# Designing a minibinder against an SseB protein N-terminal domain-containing protein

The target was an SseB protein N-terminal domain-containing protein from Haloferacaceae.

Target sequence: MTDERTPPRDRDPDADESPELTGMLSFWETVVEDAEATAAEYEAEGWETLVVHPGDVTVLPPANLPEATERVGFDVLVPGREFDALSSWVESAAFDRYDVYRAREDDTVFVVSVVQDAASSKAVVVPLYYGLDEVAAMATKARERGELRLYVRPVDADRRVELVQSEPDPLFP

Starting binder sequence: LLEVLREFPEFANPFDYSLYPSEAYLRRLAERVARAARAEGITEAEVRAAVRRRYRGIFYVVLWKEVRKLLRQ

In silico complex, binder last:
């Protein structure tokens, strides 16, 4: 006499194996959640905050074309409404200080940069990432200059806002 | 290489991660890209540039890692 049991219903082992894409997306979502939690901590201390949610982050200059641009830092693609809010803020605020939080997953470095204007108690929270294999030329130029910049832009415009990251060593491992 | 990239349309809305293609899709794309790059004698740097122009966000990060791994085998 055989006893047959219904197998567990909700597990497809091939569908849920920790694939590289799913794992990396989950890690990035955690970084964004940490950025939002950091903003909430600032707000609890009386700051006004803007958290941007980048769709893409690119190291400038590109590793394969280091002479293609004079820009040194990160190209940060954000939603248009976040760009408009940031663009308005930089008209009246200096954003001349920042704090950095870093984490590494494999050969990708994730960063939360909290860019601050203490005079207005405003902070812009910018989650970032970069590949270790793409960053060397930019890091060298940033160290030589003593700064890099976040070049924040919307999808469909030639507009950008620049946020200075002076003394950039904390952004690199 | 361009013909491979045209067969695999851009899927990622860079701001909506739920629209990203599957891991299996990414692996097939990476294999096709690496194979085409070898057949055409395209350098690793040129392959990276082509992939970066077409794909963004975390999808690009993972795709390039897979392509790079295959090119270096």
């Amino acid at each position: 006499m055989t006893d047959e049991r219904t197998p567990p219903r909700d597990r497809d082992p091939d569908a849920d194996e920790s694939p590289e894409l799913t794992g990396m997306l989950s890690f990035w979502e955690t970084v964004v959640e940490d950025a939002e939690a950091t903003a909430a901590e600032y707000e609890a201390e009386g700051w006004e905050t803007l958290v941007v949610h980048p769709g893409d982050v690119t190291v400038l200059p590109p590793a394969n074309l280091p002479e293609a641009t004079e820009r040194v830092g990160f190209d940060v693609l954000v939603p248009g409404r976040e760009f408009d809010a940031l663009s308005s803020w930089v008209e009246s605020a200096a954003f001349d200080r920042y704090d950095v939080y870093r984490a590494r997953e494999d050969d990708t470095v994730f960063v939360v940069s909290v860019v601050q204007d203490a005079a207005s108690s405003k902070a812009v929270v910018v989650p970032l990432y970069y590949g270790l294999d793409e960053v060397a030329a930019m890091a060298t130029k940033a160290r030589e200059r003593g700064e890099l910049r976040l070049y924040v832009r919307p999808v469909d415009a030639d507009r950008r806002v620049e946020l200075v990251q002076s003394e950039p060593d904390p952004l690199f491992p | 290489l361009l013909e491979v990239l045209r067969e695999f349309p851009e899927f990622a809305n860079p701001f909506d991660y739920s629209l990203y293609p599957s891991e299996a899709y990414l692996r097939r794309l990476a294999e096709r890209v690496a194979r085409a790059a070898r057949a055409e004698g395209i350098t690793e740097a040129e392959v990276r540039a082509a992939v970066r122009r077409r794909y963004r966000g975390i999808f690009y990060v993972v795709l390039w890692k897979e392509v790079r791994k295959l090119l270096r085998q």

Every structure and binding outcome here came from computation, not from experimental measurement.

## Round 1

Changing the starting binder by Y17→A + E23→I + L26→E + W64→F was expected to reduce affinity sharply. No reliable pose emerged, so only the old contacts offered clues. Binder Y17 had packed on target L25 and W28, E23 had hydrogen-bonded to the backbone of target L21, L26 had covered that leucine, and W64 had hydrogen-bonded to target D133. The replacements removed polar groups or hydrophobic bulk, but none could be blamed individually. The starting design remained the reference, the best so far.

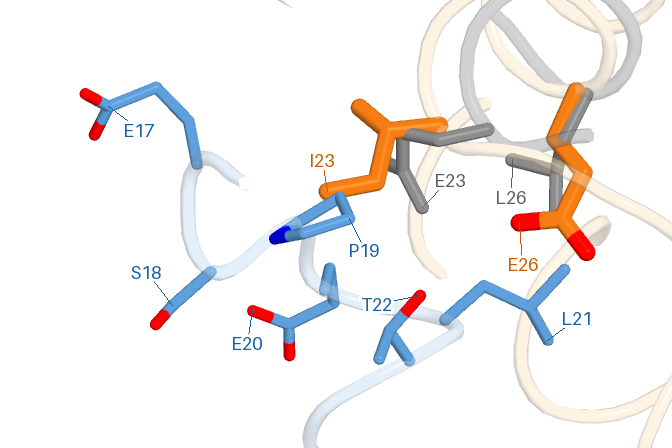
E23→I + L26→E overlaid on the earlier pose near target P19, E20 and L21, with old side chains gray, new ones orange and target residues blue. Here and below, any dashes link polar atoms that lie close in one sampled model; only those that persist from model to model count as bonds in the text.

## Round 2

Y17→F + L26→G + R27→A + R56→E scored far below the reference and was discarded. Again the pose was uncertain. Phenylalanine lacked the hydroxyl of binder Y17, a residue that had hydrogen-bonded to target W28 and the P54 backbone. Glycine left no side chain to cover target L21 and may have loosened the binder's second helix. Binder R56 had lain against target D56 and L77, while R27 had no lasting contact.

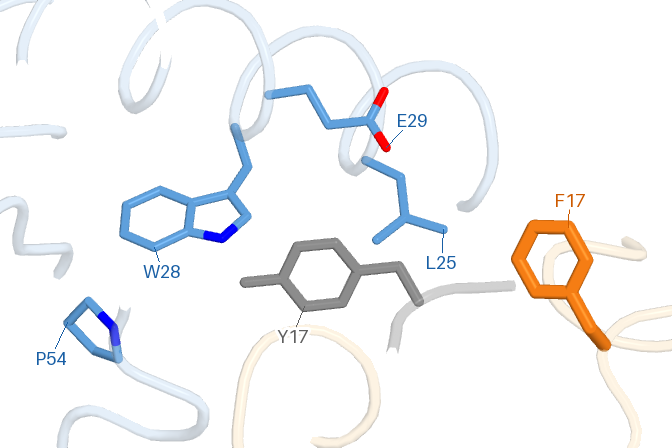
Y17→F overlaid on the earlier pose beside target L25, W28 and P54.

## Round 3

R52→T + F59→L + V62→A + K65→G scored about level with the reference, which stayed in place. Binder position 52 lost its hydrogen bond to target T58, and position 65 its salt bridges to target D106 and D107. However, the pose shifted: binder A62 settled on target M24 and L25, L59 grazed that same leucine, and E23 found backbone hydrogen bonds at target L25 and S26. These gains may have offset the losses.

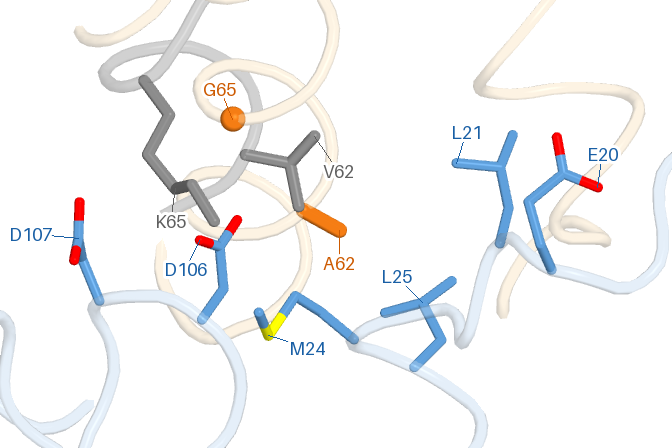
V62→A + K65→G with target L21, M24, L25, D106 and D107.

## Round 4

With F15→K + Y17→W + R52→S, the design scored far below the reference and was dropped. It could not be placed reliably on the target. Binder F15 had occupied a largely nonpolar patch formed by target P54, G55, L77, V78, P79 and V155, probably a poor home for charged lysine. The bulkier ring at binder position 17, or a serine too short to reach target T58, could also have contributed.

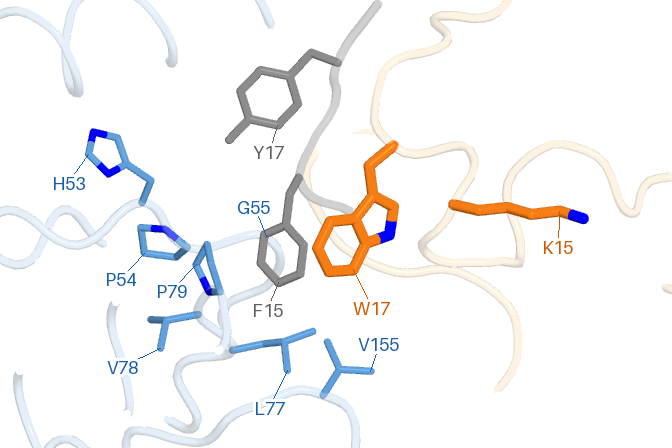
Y17→W + F15→K overlaid on the earlier pose near target P54, L77 and P79.

## Round 5

Y20→F + A45→Q + R56→K + I58→V was expected to reduce affinity and was not kept. Binder I58, at the start of the fourth helix, had packed against target M24, L25, W28 and Y129; the shorter valine missed M24. Binder F20 also lost target L25, and K56 lost target L77. New packing between binder Q45 and target N64 apparently did not make up for the thinner hydrophobic coverage.

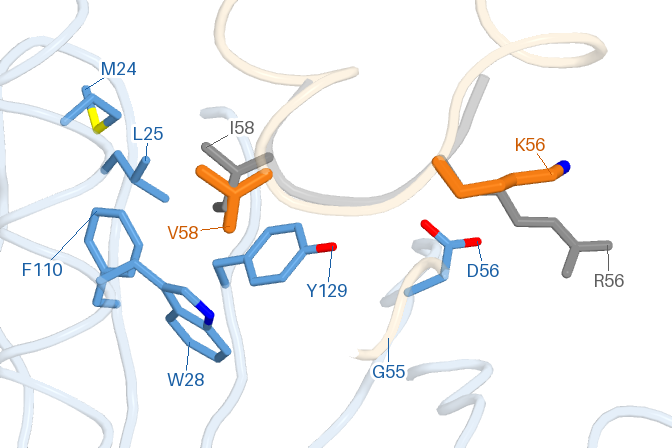
I58→V + R56→K with target M24, L25, W28, D56 and Y129.

## Round 6

L26→F + E31→R + V62→A was expected to enhance affinity and became the reference. On the binder's second helix, F26 kept the contact with target L21, while R31 formed a salt bridge to target D14 where glutamate had found no steady partner. Binder A62 gave up target E20 but retained L21 and M24, and neighboring binder V61 now reached target M24. Better charge pairing and a closer fit were both plausible explanations.

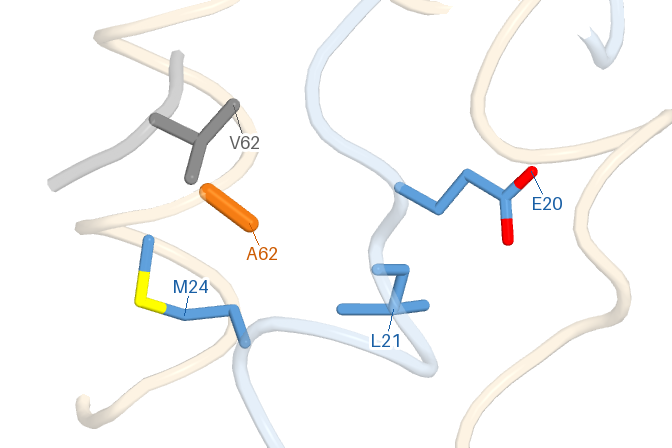
V62→A beside target E20, L21 and M24.

## Round 7

F11→P + Y17→P + K65→N + E66→V scored above the reference and replaced it. Binder N65 traded salt bridges with target D106 and D107 for a hydrogen bond to target T108. Binder V61 gained packing on that threonine, and A49 on target N64. Binder P17 lost target W28 and only brushed L25, while P11 and V66 had no steady contacts. The prolines may have stiffened the binder's loop. Evidently Y17 was dispensable in this setting, although earlier sets that replaced it had fared badly.

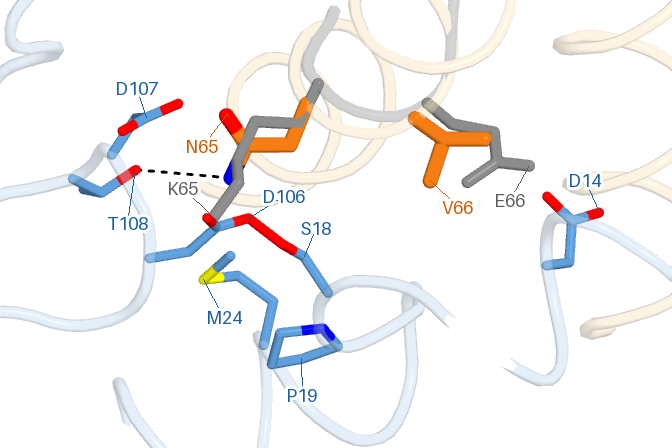
K65→N + E66→V with target M24, D106, D107 and T108.

## Round 8

A large drop in affinity was expected from R27→Y + R31→F + I58→M + K69→Q, so the reference stood. Salt bridges vanished from binder R27 to target E20, from R31 to target D12 and D14, and from K69 to target D106. Neutral side chains probably suited these acidic surroundings less well. Binder M58 also exchanged target M24 for F110, and E23 lost its hydrogen bond to the target L21 backbone.

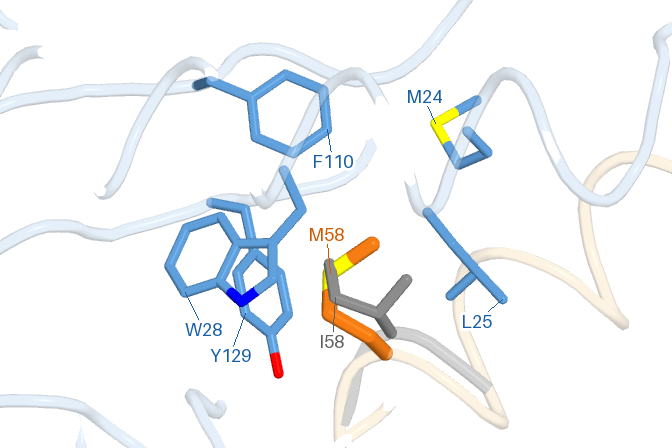
I58→M among target M24, L25, W28, F110 and Y129.

## Round 9

E23→M + R27→M + Y60→F + N65→D scored far below the reference and was set aside. Binder M23 still touched target L21 but lost glutamate's hydrogen bonds to target L21 and T22. Binder M27 could not pair with target E20, and F60 lacked the hydroxyl that had bonded to target E134. Binder D65 gave up target T108 and brought a negative charge near target D106. Each change thus removed a polar interaction, and the costs may have accumulated.

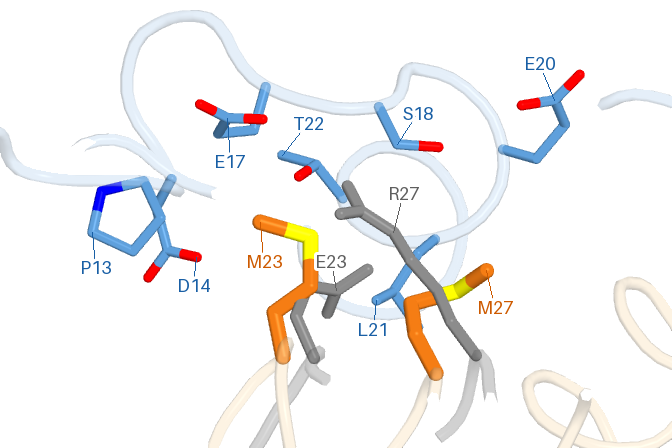
E23→M + R27→M near target E20, L21 and T22.

## Round 10

The combination E10→P + Y25→E + R56→E + K69→R was expected to enhance affinity and took over as the reference. Binder R69 formed a salt bridge with target E20, replacing lysine's bridge to target D106, and binder P14 gained packing on target L77. Positions 10 and 25 of the binder had no steady contacts before or after. Binder E56 sat near the like-charged target D56, so the contacts explained the gain only partly. R56→E had also appeared in round 2, showing that a poorly scoring set could contain a tolerable change.

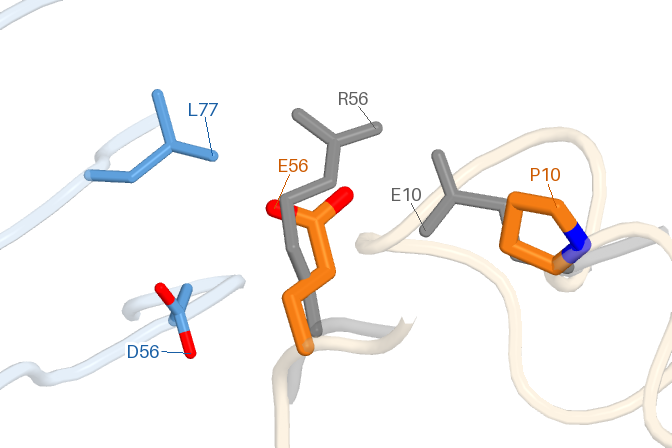
R56→E + E10→P with target D56 and L77.

## Round 11

E23→G + G57→N + F59→Y was expected to reduce affinity greatly and was rejected. Binder E23 had hydrogen-bonded to the backbone of target E20, L21 and T22, and to the T22 side chain. Glycine lost all of this, and binder Y20 came off target L21 and L25. Binder N57 kept its backbone bond to target D56, and Y59 stayed on target L21, making position 23 the likeliest cause.

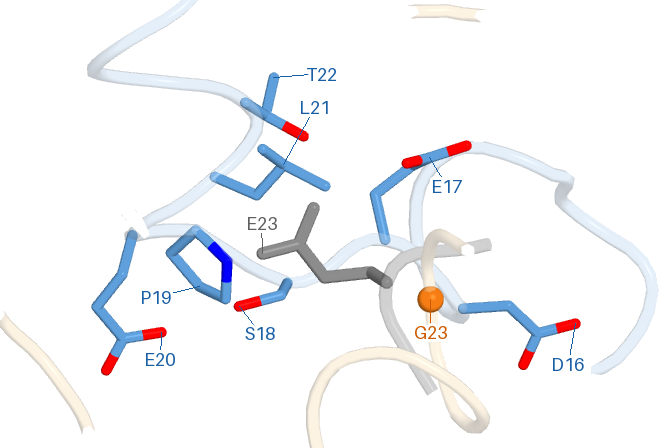
E23→G beside target P19, E20, L21 and T22.

## Round 12

The variant carrying P21→R + F26→L + I58→V + V66→L scored far below the reference and went no further. As in round 5, binder V58 missed target M24. Binder L26 still touched target L21, but L66 lost target E20 and R21 made no steady contact. The unchanged binder E23 lost backbone bonds to target L21 and T22, and Y20 lost target L25. Removing the loop proline may have disturbed these neighbors.

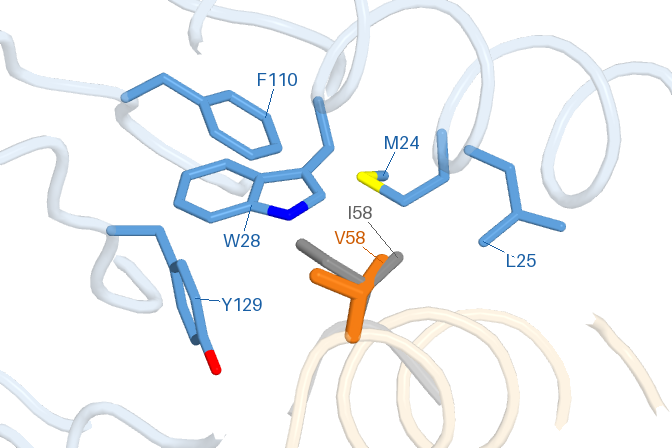
I58→V among target M24, L25, W28 and Y129.

## Round 13

Y20→E + E23→Q + F26→Y was expected to reduce affinity substantially, leaving the reference unchanged. Binder positions 20 and 26 both lost target L21, as did the unaltered F59. Binder Q23, although similar in size to glutamate, only skimmed target T22. A carboxylate probably suited the backbone NH groups at the start of this target helix better than an amide, though the uncovered leucine could also have explained the drop.

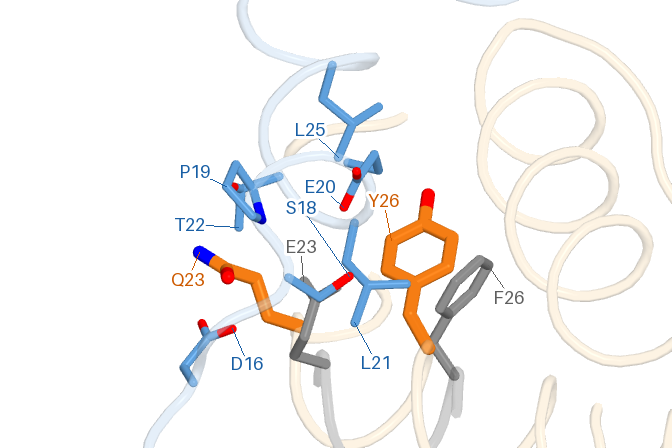
E23→Q + F26→Y near target E20, L21, T22 and L25.

## Round 14

P14→I + E56→N + I58→M + R68→K scored below the reference and was not carried forward. Several local effects looked harmless: binder M58 kept isoleucine's partners and added target F110, N56 removed a like-charge pairing, and K68 retained salt bridges to target D107 and D133. However, binder I14 lost target L77, F15 lost target P54, and P17 lost target L25. This suggested that P14 helped position the loop.

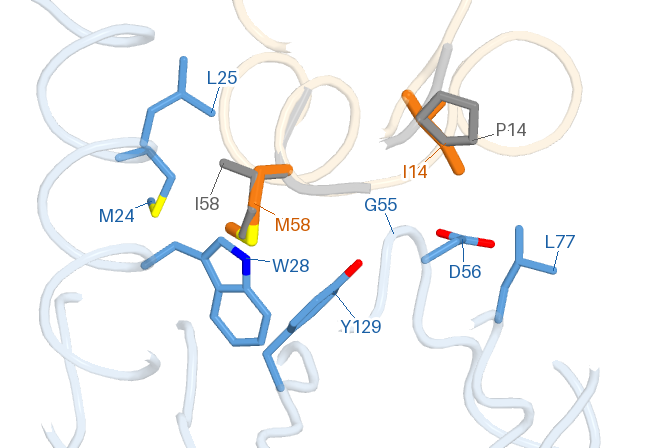
I58→M + P14→I with target M24, W28, G55, L77 and Y129.

## Round 15

For E23→S + R52→K + G57→A, the expectation was a large reduction in affinity, and the reference was retained. Binder S23 barely reached target T22 and made none of glutamate's hydrogen bonds. Binder K52 preserved interactions with target D56 and T58 but lost the bond to the target V57 backbone. Binder A57 kept its backbone bond to target D56, while P14 slipped off target L77. The loss at position 23 seemed the most probable cause.

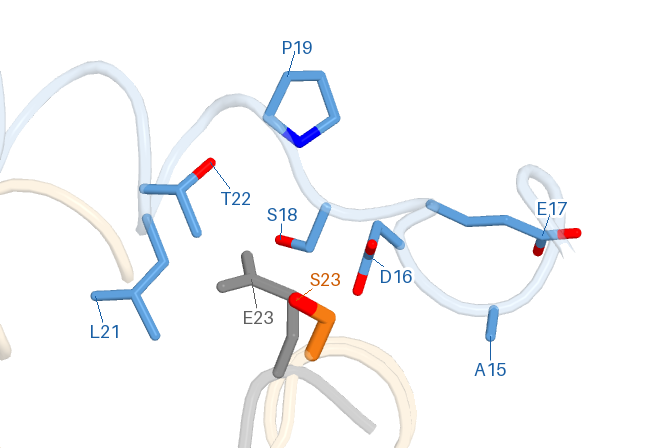
E23→S near target P19, L21 and T22.

## What the predictions favored

The best design came from round 10 and combined the changes of rounds 6, 7 and 10. It scored far above the starting binder, with a confidently predicted interface.

Final binder sequence: LLEVLREFPPPANPFDPSLYPSEAEFRRLARRVARAARAEGITEAEVRAAVRRRYEGIFYVALWNVVRRLLRQ

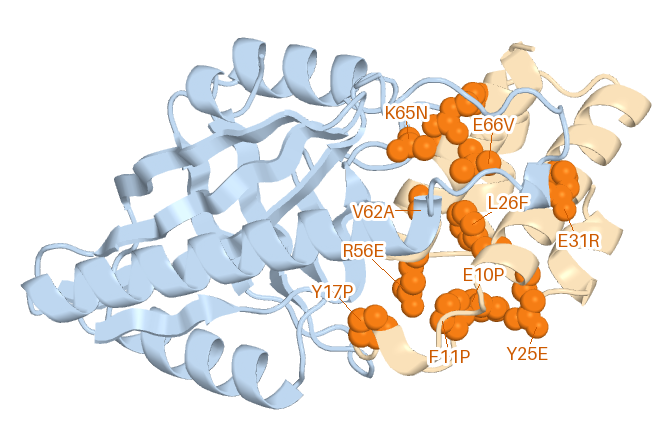
The final complex, with the target pale blue, the binder pale orange and side chains that differ from the start as orange spheres.

Because changes always came in groups, no single residue's contribution was isolated. The predictions most consistently favored glutamate at binder position 23, bonded to the backbone of target E20 to T22, and isoleucine at 58, against target M24, L25, W28 and Y129. Every set replacing either scored lower.

The favored nonpolar surface placed binder P14 and F15 on the patch around target G55 and L77, aromatic Y20, F26 and F59 on target L21, and V61 and a small A62 on target M24. Around it, binder arginines 31, 48, 52, 68 and 69 met target acids, Y60 and W64 hydrogen-bonded to target E134 and D133, and the G57 backbone bonded to target D56.

The predictions argued against sets that put charge on the nonpolar patches, uncovered target L21, replaced binder prolines 14 or 21, or stripped several salt bridges and hydrogen bonds from the acidic rim.